Client: The target is a DUF4440 domain-containing protein from Idiomarinaceae: MRYLLLAIAVLFSAAGTAQESVKETTTKAVEAFLYGASIGAPKAHDRFWAEELTYTSSSGERFGKDHLMSGMKDAKAKNPDNVKVWYGAEDIEVKQFGDTVVFNFTLTAEEEGKVTKYFYNTGVLVHRDGRWQAVNWNATKVP

The starting nanobody, numbered sequentially along its chain, is: DVQLQASGGGSVQAGGSLRLSCVASQNVSSFHRMGWYRQVPGSQRERVALIYGSVIVAAGSVEGRFTISRDNAKNSIYLQMNNLKPEDSAVYYCRAVSKGIYWGQGTQVTVSS

The predicted pose of the binder on its target:
Amino acid sequence: MRYLLLAIAVLFSAAGTAQESVKETTTKAVEAFLYGASIGAPKAHDRFWAEELTYTSSSGERFGKDHLMSGMKDAKAKNPDNVKVWYGAEDIEVKQFGDTVVFNFTLTAEEEGKVTKYFYNTGVLVHRDGRWQAVNWNATKVP
Amino acid sequence: DVQLQASGGGSVQAGGSLRLSCVASQNVSSFHRMGWYRQVPGSQRERVALIYGSVIVAAGSVEGRFTISRDNAKNSIYLQMNNLKPEDSAVYYCRAVSKGIYWGQGTQVTVSS
């Protein structure tokens, strides 16, 4: 009995080492998005935002994916060497509710070698079509 | 509170290889991006390689020749420099970014023709 349970746990642990935690996979998705946002890549936005997205900006505007993507229709990704503002995620906290994740973090904006802005961000992510997509997003400027 | 120590510089003939190391005083996984920069006297530091989460980028001038990597167990990042050219001669600095921005001290790379 005990060795069978230990063997099952070991096999599950071995299979589990090939599996990433929800915190790891959601963090990778958000970091890939923030890299893409830093270089101004519309494809990174299109991949990350779910079609049913509700976005509430730090300026108090509320809009969906179509509105957000329309502001980028002519944008081209920058060479990383020409990026003026680098975004980063700090203080990541993840809460899982079934296939849904509440993803909280502090967004940092680095400009000219200094972190100039901080935003508290809350995202709601769903796992769909083999990837994490944001269905709700809020940003609040840290004074 | 964060310290970065860069090492591995030296002199090498053109076409040679060097590997730079940068050891951090805290877990390197705590930085959302790390990189290598280089500086020739009289110029600004230029980025040569970047790790941003899972994304790895080399600057166009070193693409295909330089590779940045991270070893979380050793709290280190590395720069593998292959097919070195005289124009790669510079002081190299590692950089890490989290809530703050941290620089290592420079390590000199000199490539003779």
């Amino acid at each position: 009995m005990r060795y069978l349970l230990l063997a099952i746990a070991v096999l599950f642990s071995a299979a589990g080492t090939a599996q990433e935690s929800v915190k790891e996979t959601t963090t990778k998705a958000v970091e890939a998005f923030l890299y893409g946002a830093s270089i101004g890549a519309p494809k990174a936005h299109d991949r990350f935002w779910a079609e049913e997205l509700t976005y509430t900006s730090s300026s108090g505007e509320r809009f969906g994916k179509d509105h957000l993507m329309s502001g980028m229709k002519d944008a081209k990704a920058k060479n990383p060497d020409n990026v003026k503002v680098w975004y980063g995620a700090e203080d990541i906290e993840v809460k899982q509710f079934g296939d849904t994740v509440v993803f909280n973090f502090t967004l940092t904006a680095e400009e000219e070698g200094k972190v100039t802005k901080y935003f508290y961000n809350t995202g709601v992510l769903v796992h769909r079509d083999g990837r994490w997509q944001a269905v709700n997003w809020n940003a609040t400027k840290v004074p | 509170d964060v310290q970065l120590q860069a090492s591995g510089g030296g002199s090498v003939q053109a076409g040679g290889s060097l590997r730079l190391s940068c050891v951090a005083s805290q877990n390197v996984s705590s930085f959302h991006r790390m990189g290598w920069y280089r500086q020739v006297p009289g110029s600004q530091r230029e980025r040569v390689a970047l790790i941003y989460g899972s994304v790895i980028v080399a600057a166009g001038s070193v693409e295909g020749r330089f590779t940045i990597s991270r070893d979380n167990a050793k709290n280190s990042i590395y720069l593998q420099m292959n097919n070195l050219k005289p124009e790669d001669s510079a002081v190299y600095y590692c950089r890490a970014v989290s809530k703050g921005i941290y620089w290592g001290q420079g390590t000199q790379v000199t490539v003779s023709s």

Consultant: All structures and outcomes here are computed predictions, untested by experiment.

Client: Would you expect Y to H at position 52 and K to G at position 99 to loosen the binder's hold?

Consultant: Yes, the predicted hold loosens greatly. In CDR2, H52 keeps target L34, Y35 and W86 but loses E31. In CDR3, G99 gives up a salt bridge to target D91, though its backbone bonds to E90. Either loss could matter. The starting design remains the reference.

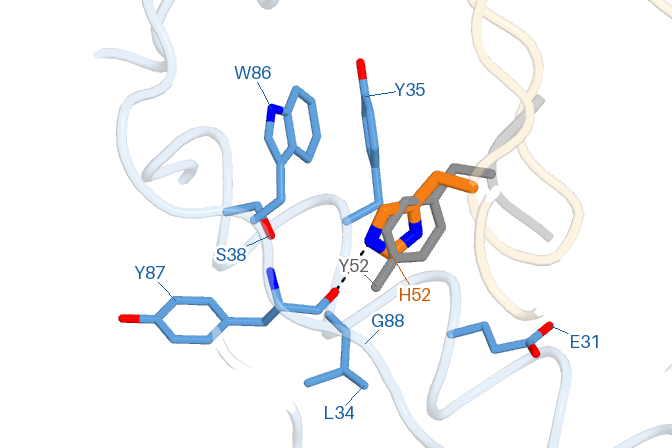
Y to H at position 52 (old side chain gray, new orange), near target E31, Y35 and W86 (blue). The close-ups each come from a single predicted structure, whose polar contacts are dashed; the text goes by what most predictions agree on, which may be fewer bonds.

Client: Is complex formation favoured or disfavoured by L to I at position 50 and S to N at position 54?

Consultant: Strongly disfavoured, the predictions say. Binder L50 rests against target W86, while S54 grazes target K28. The variant cannot be placed reliably, so its contacts offer no explanation.

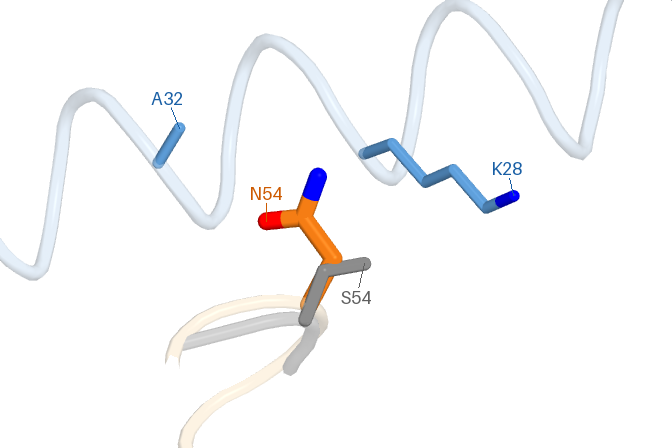
S to N at position 54, near target K28 and A32.

Client: Would a design with Y to A at position 52, V to R at position 55 and K to Q at position 99 beat the reference?

Consultant: Probably not; it is predicted to fall far short, with no dependable placement. Alanine removes the ring lying against target L34, Y35 and W86, arginine brings charge beside Y35, and glutamine cannot form the salt bridge to D91. Any of these could contribute.

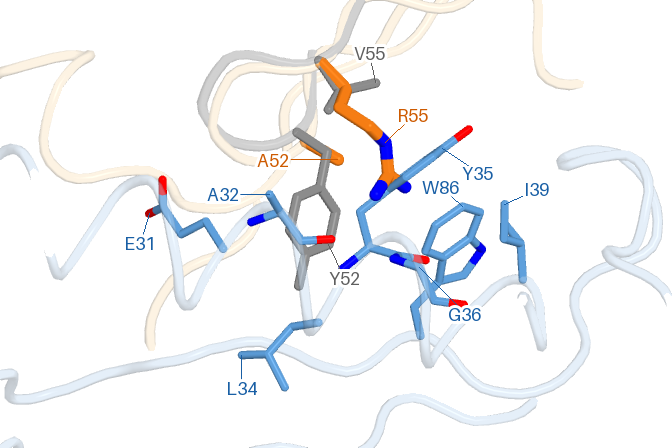
Y to A at position 52 and V to R at position 55, overlaid on the reference pose near target Y35 and W86.

Client: Is binding expected to be kept, gained or lost with Y to K at position 52, S to K at position 54 and V to N at position 97?

Consultant: A heavy loss is expected, and the binding geometry is uncertain. Binder S54 and V97 only skim the target, so I suspect the charged lysine replacing Y52 against a largely hydrophobic patch, though that edit is not isolated.

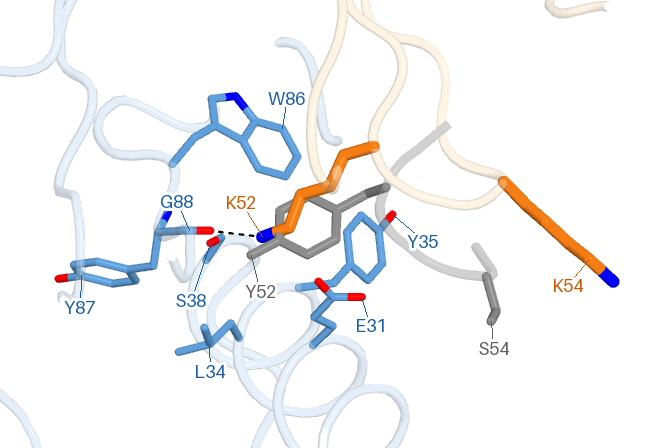
Y to K at position 52 and S to K at position 54, near target E31, Y35 and W86.

Client: Do L to I at position 50, G to F at position 53 and I to K at position 101 make a weaker binder?

Consultant: Yes, a far weaker one in the predictions, with no clear docking. Phenylalanine may crowd target E31, and lysine puts positive charge where binder I101 meets target K114 and V115. Binder I50 features in another poor design, but never alone.

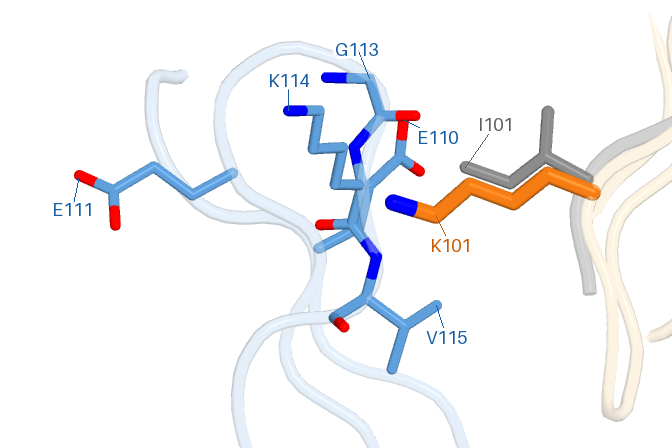
I to K at position 101, overlaid on the reference pose near target E110, K114 and V115.

Client: Suppose someone swaps L to R at position 50 and I to W at position 101. Is that an upgrade?

Consultant: No, a steep predicted downgrade, without a trustworthy pose. Both original side chains are aliphatic, with L50 against target W86 and I101 against target G113 to V115. Added charge or bulk may fit these spots badly.

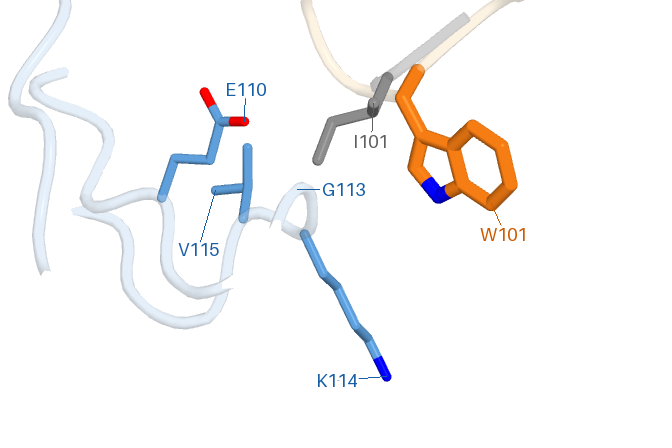
I to W at position 101, near target G113, K114 and V115.

Client: Would you expect Y to H at position 52 and S to L at position 98 to loosen the hold?

Consultant: No, the modelled hold tightens, and this becomes the reference. Binder L98 lies against target E90, which serine only brushed, and the backbones of binder K99 and G60 gain hydrogen bonds to target E90 and D81, respectively. H52 also appears in the first design, so the contrast points to adding L98, keeping K99, or both.

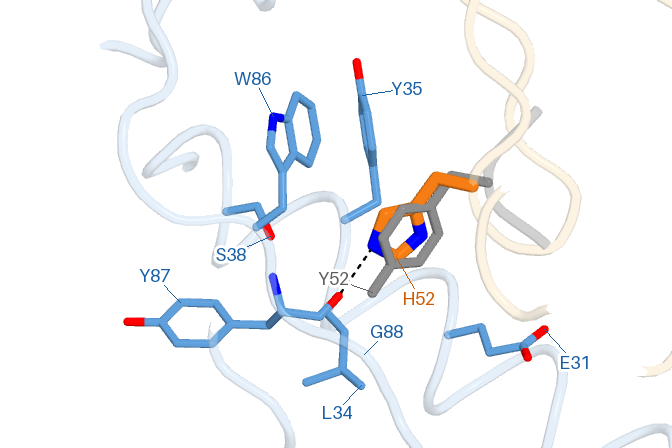
Y to H at position 52, near target L34, Y35, W86 and Y87.

Client: Is complex formation favoured by G to A at position 53 and S to R at position 54?

Consultant: It is computed to be strongly disfavoured. Both new side chains contact target E31, and R54 adds a salt bridge to it, so the contacts do not explain the drop. An extra charge pair is no guarantee of improvement.

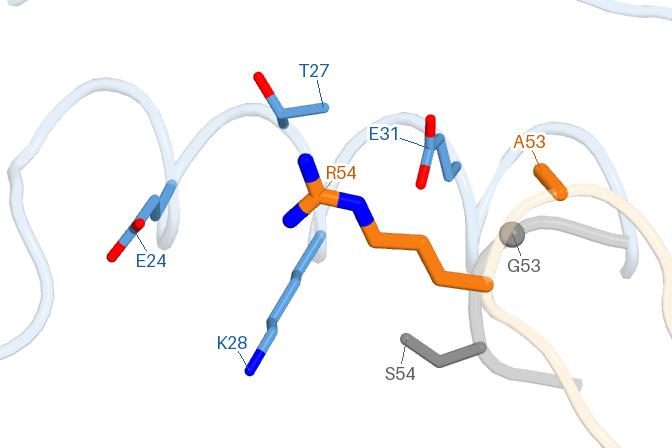
G to A at position 53 and S to R at position 54, near target K28 and E31.

Client: If built, would R to Q at position 33, G to A at position 53 and V to A at position 55 beat the reference?

Consultant: Probably not; predicted binding falls far short, and no pose is convincing. Binder R33, in CDR1, leans on target W86 and pairs with E110. Glutamine lacks its charge, while A55 offers target Y35 less surface. Both losses plausibly hurt, and A53 may too.

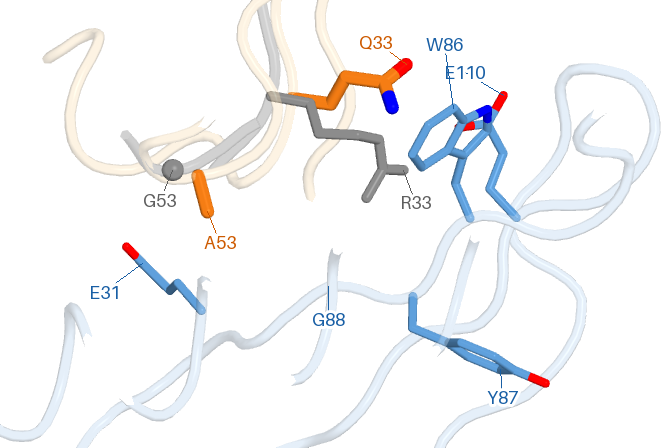
R to Q at position 33 and G to A at position 53, near target E31, W86 and E110.

Client: Would binding be kept, gained or lost with R to W at position 33, G to L at position 53 and R to G at position 95?

Consultant: Much is predicted to be lost, with the binder's placement unresolved. These edits remove the arginines that pair with target E110, which suggests that this acidic residue needs a positive partner. Leucine may also crowd target E31.

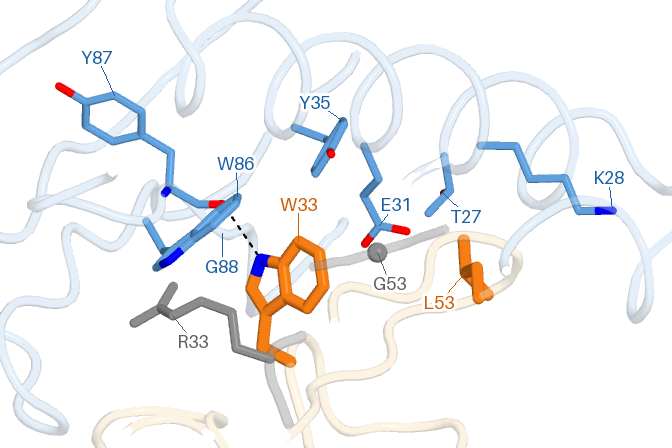
R to W at position 33 and G to L at position 53, near target E31 and W86.

Client: Do H to R at position 52 and I to D at position 101 weaken the binder?

Consultant: Yes, it is modelled as much weaker, with no reliable arrangement. Arginine replaces a ring against target Y35 and W86. Aspartate replaces a nonpolar contact with target K114 and might be repelled by nearby E110.

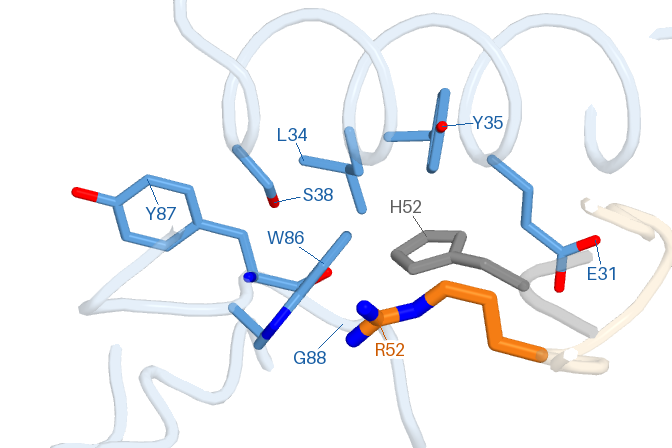
H to R at position 52, near target L34, Y35 and W86.

Client: Suppose the edits are H to R at position 32 and K to N at position 99. An upgrade?

Consultant: Yes, a predicted upgrade, and the new reference. The pose shifts. Where H32 met target G88 and E90, R32 pairs with target E110, bonds to the G113 backbone and touches V115. Binder N99 loses the bridge to target D91, and binder L50 moves from target W86 to P80. Arginine's reach and charge may help, but the edits cannot be separated.

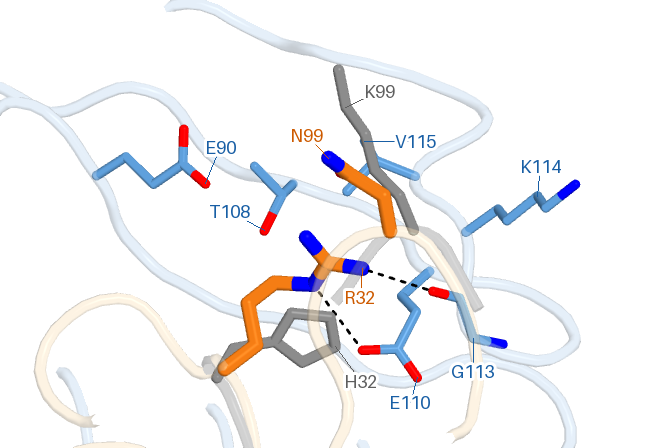
H to R at position 32 and K to N at position 99, with the old binder overlaid on the new pose near target E90, E110 and V115.

Client: Would you expect F to M at position 31, M to L at position 34 and H to F at position 52 to loosen the hold?

Consultant: No, it is predicted to tighten, so this becomes the reference. F52 lacks histidine's hydrogen bond to the target Y87 backbone, but reaches E31 and L34 as well as Y35 and W86. A nonpolar ring plausibly suits that patch. Binder positions 31 and 34 make no lasting target contact before or after, though they could help indirectly.

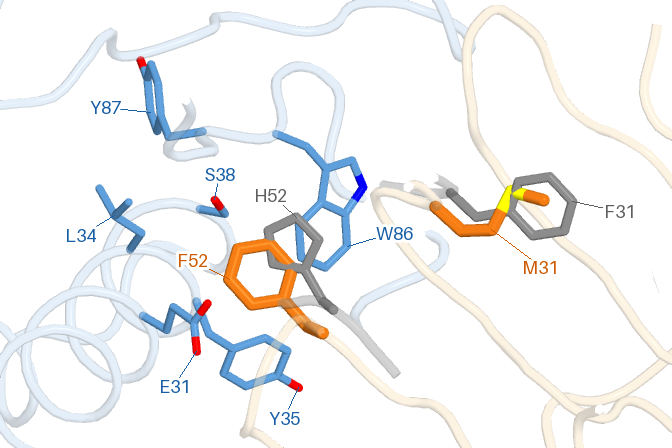
H to F at position 52 and F to M at position 31, with target L34, Y35 and W86.

Client: Is complex formation favoured or disfavoured by N to T at position 99 and I to L at position 101?

Consultant: Disfavoured, by prediction. T99 still only grazes target G113 and K114, and L101 still meets target E112 and G113. Binder Y37 loses a hydrogen bond to target D81, but the local contacts give no clear cause.

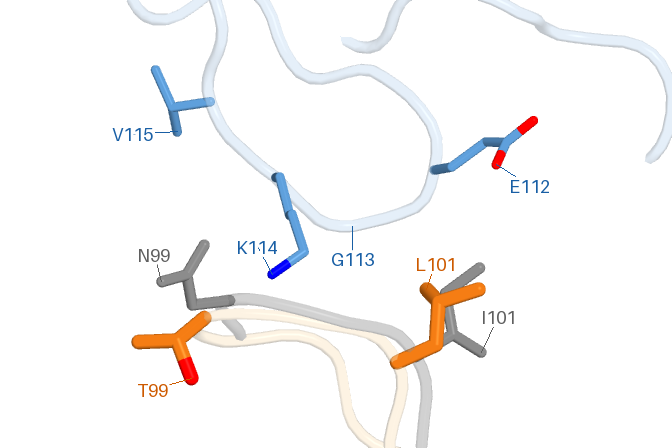
N to T at position 99 and I to L at position 101, near target E112, G113 and K114.

Client: Would a design with V to Y at position 97 and G to L at position 100 beat the reference?

Consultant: Probably not; it is expected to trail badly and has no settled pose. Binder V97 sits against target G113, to which binder G100 bonds backbone to backbone. Larger side chains may prevent that close approach.

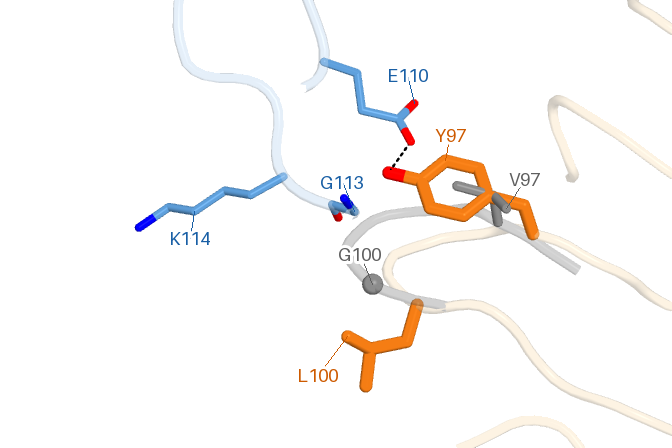
V to Y at position 97 and G to L at position 100, near target E110, G113 and K114.

Client: Is the binder expected to keep, gain or lose binding with F to L at position 52 and V to R at position 57?

Consultant: It is expected to lose a great deal, and its new contacts are uncertain. Binder F52 and V57 both touch target Y35. Removing the ring and adding charge probably spoils that hydrophobic cluster.

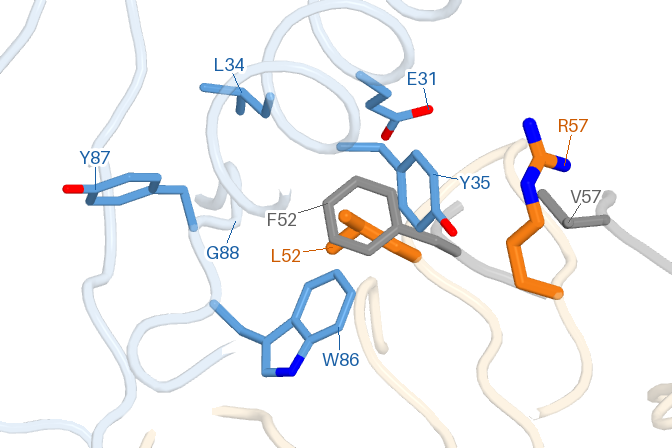
F to L at position 52 and V to R at position 57, near target L34, Y35 and W86.

Client: Do R to S at position 33 and S to G at position 54 make a weaker binder?

Consultant: Yes, far weaker as computed, with no credible docking. S33 cannot replace arginine's salt bridge to target E110, and G54 lacks the hydroxyl that bonds to target E31. Either could be responsible.

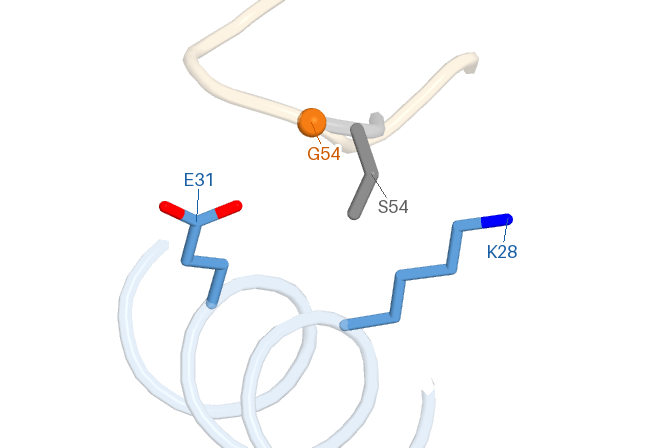
S to G at position 54, near target K28 and E31.

Client: Suppose someone swaps R to I at position 33 and L to A at position 98. Is that an upgrade?

Consultant: No, a large predicted downgrade. I33 still touches target W86 but loses the bridge to E110, which binder R32 picks up. Position 98 only brushes target G113 either way, so losing R33 seems the likelier cause, although binder F52 and I101 also shed contacts.

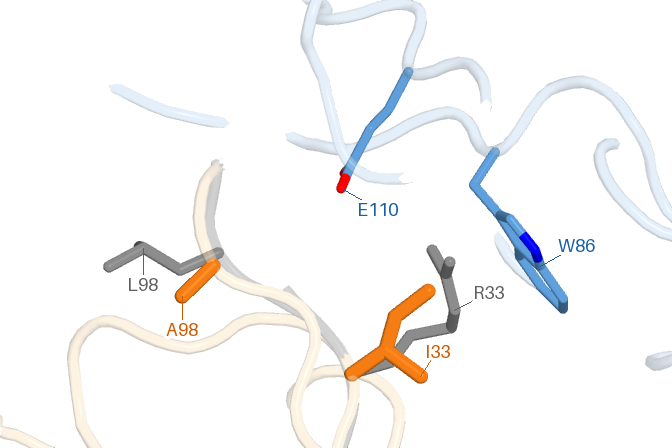
R to I at position 33 and L to A at position 98, near target W86 and E110.

Client: Which design is best overall?

Consultant: The reference carrying M31, R32, L34, F52, L98 and N99, which is predicted to bind far better than the start, with a confidently modelled interface: DVQLQASGGGSVQAGGSLRLSCVASQNVSSMRRLGWYRQVPGSQRERVALIFGSVIVAAGSVEGRFTISRDNAKNSIYLQMNNLKPEDSAVYYCRAVLNGIYWGQGTQVTVSS

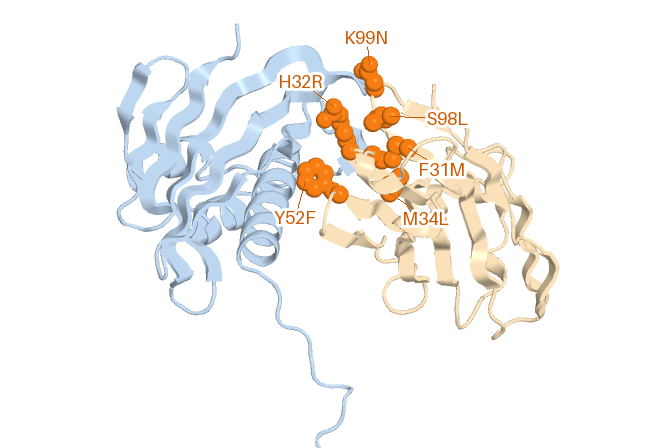
The final complex, with the target pale blue, the binder pale orange and side chains that differ from the start as orange spheres.

Client: What does this target want from a binder?

Consultant: The predictions favour an aromatic ring at binder position 52 against target L34, Y35 and W86, with the small hydrophobic V55 and V57 beside it on target Y35. They favour arginines at binder positions 32, 33 and 47, paired with target E90, E110 and D81, respectively. Binder Y37 also bonds to target D81, and binder L50 covers target P80.

Close approaches appear to suit small residues: binder G53 and S54 by target E31, and binder V97 and G100 by target G113, with aliphatic I101 alongside. Avoid bulk at those spots, charge at binder positions 50, 52, 55, 57 and 101, and the loss of R33. Because every design combines edits, each of these preferences remains an inference.